Biochemist: The target is the host cell division inhibitor Icd-like protein from Gammaproteobacteria.

Target sequence: MREQPPTRHRPTLYLVYATPLADGRTVKDTVAARDEDEAYQKARELYPRDRFAVTVYLQSADDD

Starting minibinder: MSKKERIKELIKKVVEENGGKPMSSSKAKKLIEKRASDLDEAIKNFIIDEAQEFGREGMKELDEEALKEVEKRLDKLLAKLQ

Structural biologist: All structures and binding outcomes here are computed predictions, not measurements.

Biochemist: The first trial changes the binder's arginine 56 to lysine, arginine 73 to phenylalanine and lysine 80 to arginine. What happens?

Structural biologist: Arg56 rests on target Tyr40, Arg73 on target Leu21, and Lys80 hydrogen-bonds to the target backbone at Pro20, Ala22 and Gly24. Predicted affinity falls sharply. No reliable pose emerges, so contacts cannot identify the cause.

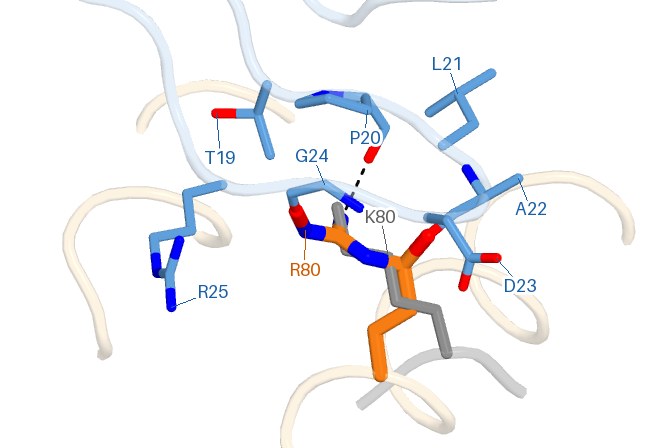
Lysine 80 to arginine, with the old side chain gray, the new one orange and target residues Thr19 to Arg25 blue. Here and below, any dashes link polar atoms that lie close in one sampled model; a bond that most other predictions lack is treated as absent in the text.

Biochemist: What about asparagine 45 to threonine with arginine 73 to tyrosine?

Structural biologist: Asn45, on helix 3, hydrogen-bonds to the target's Thr19, Thr55 and Tyr17 backbone; Arg73 touches target Leu21. The variant is far inferior by the score. Tyr73 keeps that contact, while Thr45 lies against target residues 53 to 55 without the hydrogen bonds. The shorter side chain probably cannot bridge the two strands.

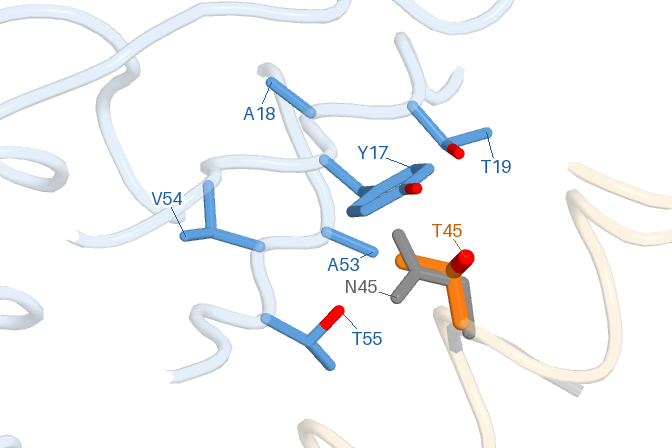
Asparagine 45 to threonine, beside target Tyr17, Thr19 and Thr55.

Biochemist: And isoleucine 48 to threonine, glutamate 53 to leucine and arginine 56 to lysine?

Structural biologist: Ile48 touches target Thr55, Glu53 hydrogen-bonds to target Tyr40 and touches target Arg49, and Arg56 leans on that same tyrosine. The edits are predicted to impair binding. Thr48 and Leu53 keep their neighbours, and Lys56 trades the tyrosine for a salt bridge with target Asp37. Losing that packing and Glu53's hydrogen bond may outweigh the gain.

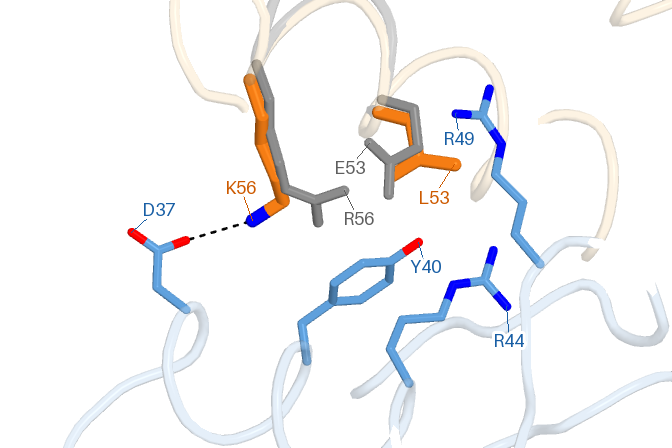
Glutamate 53 to leucine and arginine 56 to lysine, near target Asp37, Tyr40 and Arg49.

Biochemist: Next come serine 25 to asparagine and alanine 42 to glutamine.

Structural biologist: Ser25, on helix 2, hydrogen-bonds to the target's Glu36 and Val56 backbone and lies against its Tyr57. Ala42 grazes target Thr19 and Thr26. Predicted affinity falls steeply, with no dependable pose. Crowding at position 25 is plausible, though either edit could be responsible.

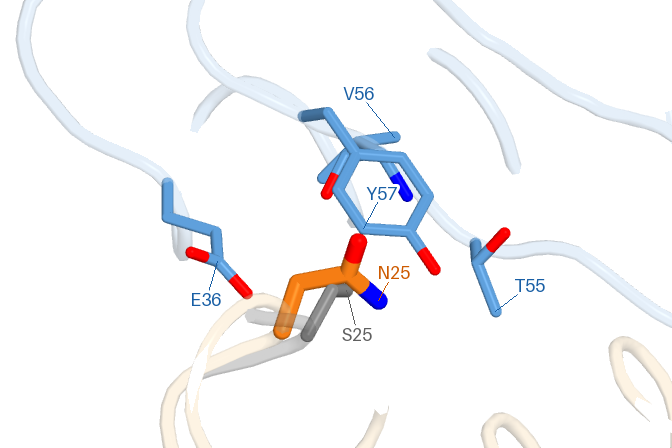
Serine 25 to asparagine, overlaid on the earlier pose near target Glu36, Val56 and Tyr57.

Biochemist: How do lysine 3 to leucine and serine 26 to arginine fare?

Structural biologist: Lys3, on helix 1, has no persistent target contact, and Ser26 only brushes target Tyr57. Predicted affinity rises, so both edits enter the best design so far. Leu3 and Arg26 engage the target no more than their predecessors, leaving the gain unexplained by contacts.

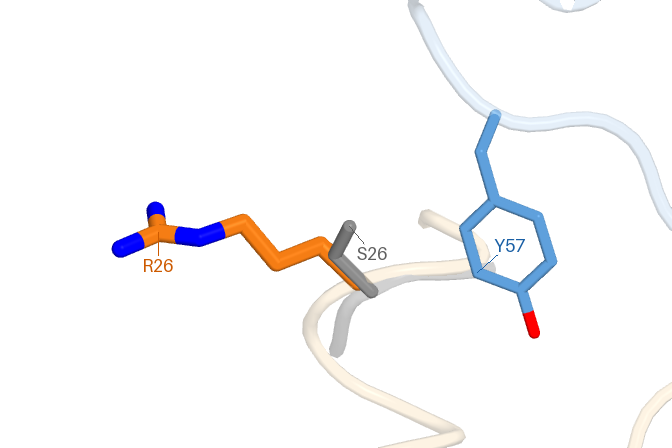
Serine 26 to arginine, beside target Tyr57.

Biochemist: On that design, what do alanine 42 to leucine and arginine 56 to glutamate do?

Structural biologist: Ala42 skims target Thr19 and Thr26, and Arg56 rests on target Tyr40. The pair is predicted to impair binding greatly. Leu42 adds little contact. Glu56 keeps the tyrosine and hydrogen-bonds to target Gln41, but sits near target Asp37, while binder Asn45 loses its bonds to target Tyr17 and Thr19. Charge repulsion and disturbed strand contacts may both contribute.

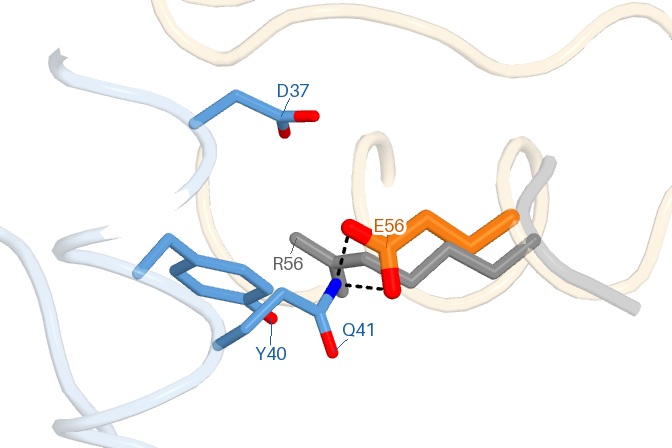
Arginine 56 to glutamate near target Asp37, Tyr40 and Gln41, with the old binder overlaid on the new pose.

Biochemist: What about lysine 29 to glutamine and glutamate 53 to glutamine?

Structural biologist: Lys29 lies against target Tyr57. In this design, Glu53 hydrogen-bonds to target Tyr40 and forms a salt bridge with target Arg49. Predicted affinity is essentially unchanged, and neither edit is kept. Gln29 scarcely reaches its tyrosine and Gln53 merely touches the arginine, suggesting that the lost interactions add little overall.

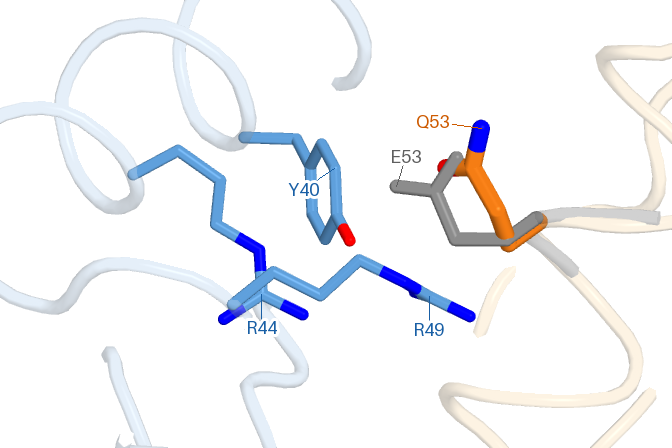
Glutamate 53 to glutamine, near target Tyr40, Arg44 and Arg49.

Biochemist: And glutamate 53 to leucine with arginine 73 to aspartate?

Structural biologist: Glu53 engages target Tyr40 and Arg49; Arg73 touches target Leu21, close to that arginine's like charge. The result is much inferior by the score and has no trustworthy pose. Leu53 allows a pose in the third trial, so suspicion falls on Asp73, perhaps too short and polar to cover the target's leucine.

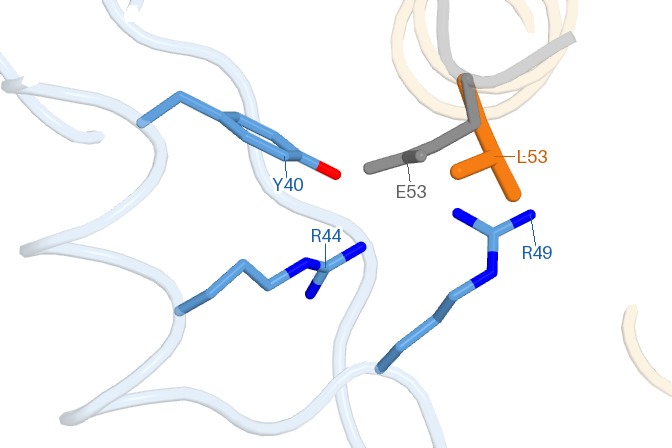
Glutamate 53 to leucine, overlaid on the earlier pose near target Tyr40, Arg44 and Arg49.

Biochemist: The next trial combines serine 25 to leucine, alanine 42 to asparagine and isoleucine 48 to valine.

Structural biologist: Ser25 nestles among target Glu36, Val56 and Tyr57, Ala42 grazes target Thr19, and Ile48 meets target Thr55. Predicted affinity falls a long way, and the binder's placement is uncertain. Bulk at position 25 is again a suspect, but is not isolated.

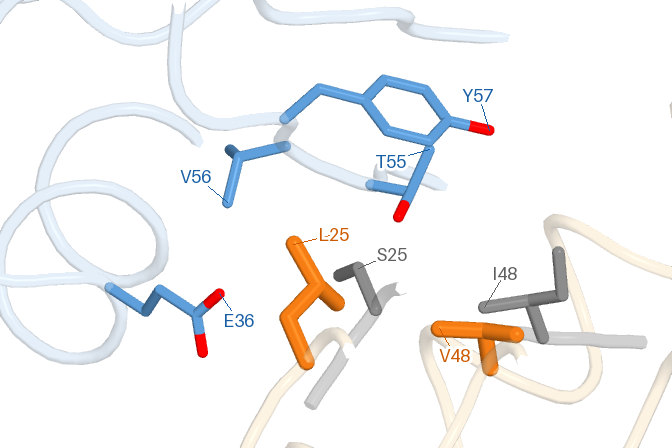
Serine 25 to leucine and isoleucine 48 to valine, near target Glu36, Thr55 and Tyr57.

Biochemist: What follows from serine 24 to isoleucine and isoleucine 48 to aspartate?

Structural biologist: Ser24, in a loop, brushes target Glu36, and Ile48 covers target Thr55. These edits are predicted to impair binding severely, with no convincing pose. Replacing a hydrophobic contact with a charge may cost favorable interactions with water without supplying a partner.

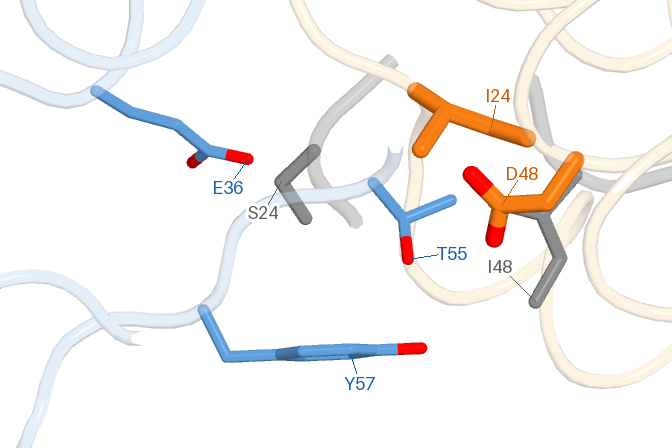
Isoleucine 48 to aspartate and serine 24 to isoleucine, near target Glu36, Thr55 and Tyr57.

Biochemist: How about serine 25 to alanine, isoleucine 32 to valine and alanine 66 to aspartate?

Structural biologist: Ser25 hydrogen-bonds to target Glu36 and Val56; the other two make no lasting target contact. The variant is superior by the score, and all three edits are carried forward. Ala25 loses the hydroxyl's bonds but keeps its backbone bond to target Glu36 and its contact with target Tyr57. Val32 and Asp66 stay off the interface, while binder Arg73 gains packing against target Arg49. Small size seems more important than the hydroxyl, though no single edit can take the credit.

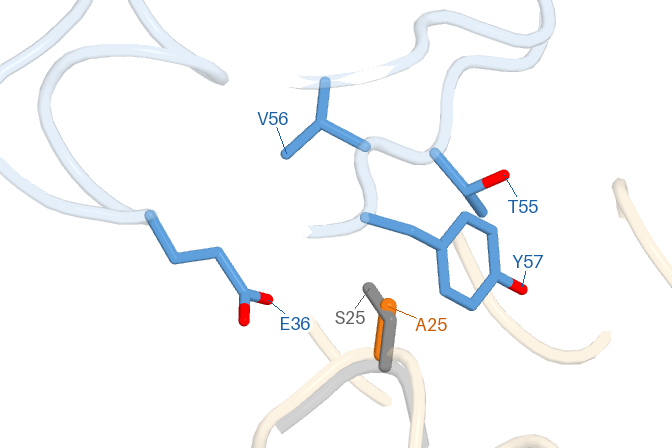
Serine 25 to alanine, near target Glu36, Val56 and Tyr57.

Biochemist: From there, what do glutamate 57 to glutamine and lysine 80 to alanine do?

Structural biologist: Binder Glu57 has no regular target partner, while Lys80, on helix 4, hydrogen-bonds to the target backbone at Pro20, Ala22 and Gly24. Predicted affinity rises, and both edits join the best design so far. Gln57 remains unengaged, and Ala80 sits against target Ala22 and Asp23. A methyl group may suit this loop without the cost of immobilizing a lysine, but Gln57 could also contribute.

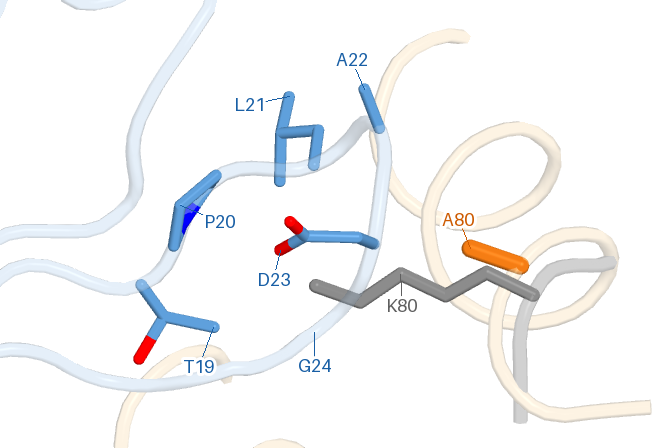
Lysine 80 to alanine, beside target residues Thr19 to Gly24.

Biochemist: Next are alanine 25 to arginine, aspartate 49 to glutamate and glutamate 50 to histidine.

Structural biologist: Ala25 adjoins target Glu36 and Tyr57. Binder Asp49 forms a salt bridge with the target's Arg44 and hydrogen-bonds to its Tyr40 and Val54 backbone; binder Glu50 pairs with target Arg49. Predicted affinity falls drastically, leaving no reliable pose. Crowding, an overlong acid and a lost charge pair are all possible causes.

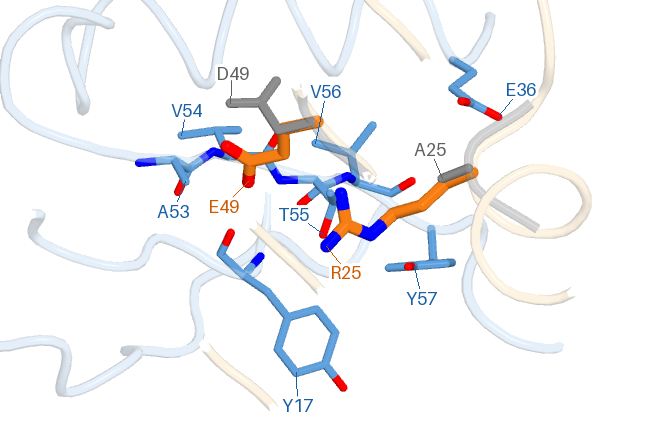
Aspartate 49 to glutamate and alanine 25 to arginine, overlaid on the earlier pose near target Glu36, Val54 and Tyr57.

Biochemist: And serine 24 to glycine with alanine 25 to glutamine?

Structural biologist: Ser24 lightly touches target Glu36, to which Ala25's backbone hydrogen-bonds. This design is far inferior by the score and cannot be placed with confidence. Glutamine may be too large, and glycine may loosen the binder's loop.

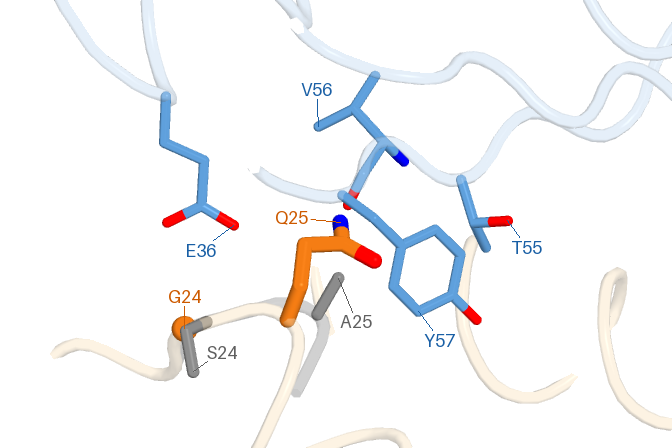
Alanine 25 to glutamine and serine 24 to glycine, near target Glu36, Val56 and Tyr57.

Biochemist: What about alanine 42 to histidine and aspartate 49 to isoleucine?

Structural biologist: Ala42 now rests on target Gly24, and Asp49 links target Tyr40, Arg44 and Val54. The edits are predicted to impair binding heavily. The binder adopts a different pose, with His42 hydrogen-bonded to target Tyr57 and Ile49 against target Tyr40, Thr55 and Val56. Isoleucine cannot reproduce the aspartate's polar network, which probably helps fix the original orientation.

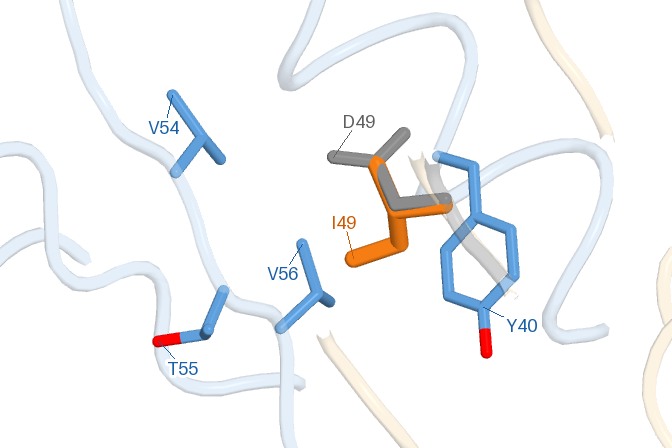
Aspartate 49 to isoleucine near target Tyr40, Val54, Thr55 and Val56, with the old binder overlaid on the new pose.

Biochemist: How do isoleucine 48 to valine and glutamate 53 to lysine fare?

Structural biologist: Ile48 contacts target Thr55, and Glu53 lies against target Arg49. Predicted affinity falls sharply, without a dependable pose. Lysine may be repelled by target Arg44 and Arg49, and valine may provide too little packing.

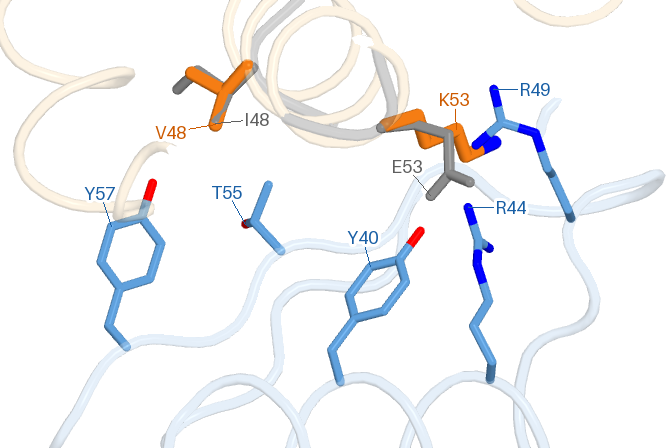
Glutamate 53 to lysine and isoleucine 48 to valine, overlaid on the earlier pose near target Arg44, Arg49 and Thr55.

Biochemist: Which design is best overall?

Structural biologist: The one carrying Leu3, Ala25, Arg26, Val32, Gln57, Asp66 and Ala80. It is far superior to the start by the score, and its interface is confidently predicted.

Final sequence: MSLKERIKELIKKVVEENGGKPMSARKAKKLVEKRASDLDEAIKNFIIDEAQEFGRQGMKELDEEDLKEVEKRLDKLLAALQ

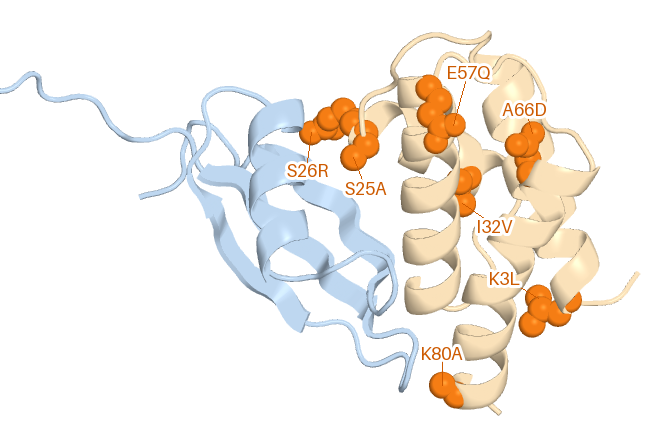
The final complex, with the target pale blue, the binder pale orange and side chains that differ from the start as orange spheres.

Biochemist: So what does this target want from a binder?

Structural biologist: Because the edits come in groups, each preference is an inference. The predictions favor precise polar contacts from helix 3: Asn45 bridging the target's strands, and Asp49 joining its Tyr40, Arg44 and Val54. Hydrophobic Ile48 covers target Thr55, and Phe46, never varied, covers target Leu21 and Ala53. Glu50 pairs with target Arg49, while long arginines at 56 and 73 rest on target Tyr40 and Leu21.

On either side, the predictions favor small residues, with alanine at 25 against target Tyr57 and at 80 against the loop around target Ala22. Position 53 appears to accept glutamate or glutamine. They disfavor bulk at 25, replacing Asn45 or Asp49, acids at 48, 56 or 73, and a positive charge at 53.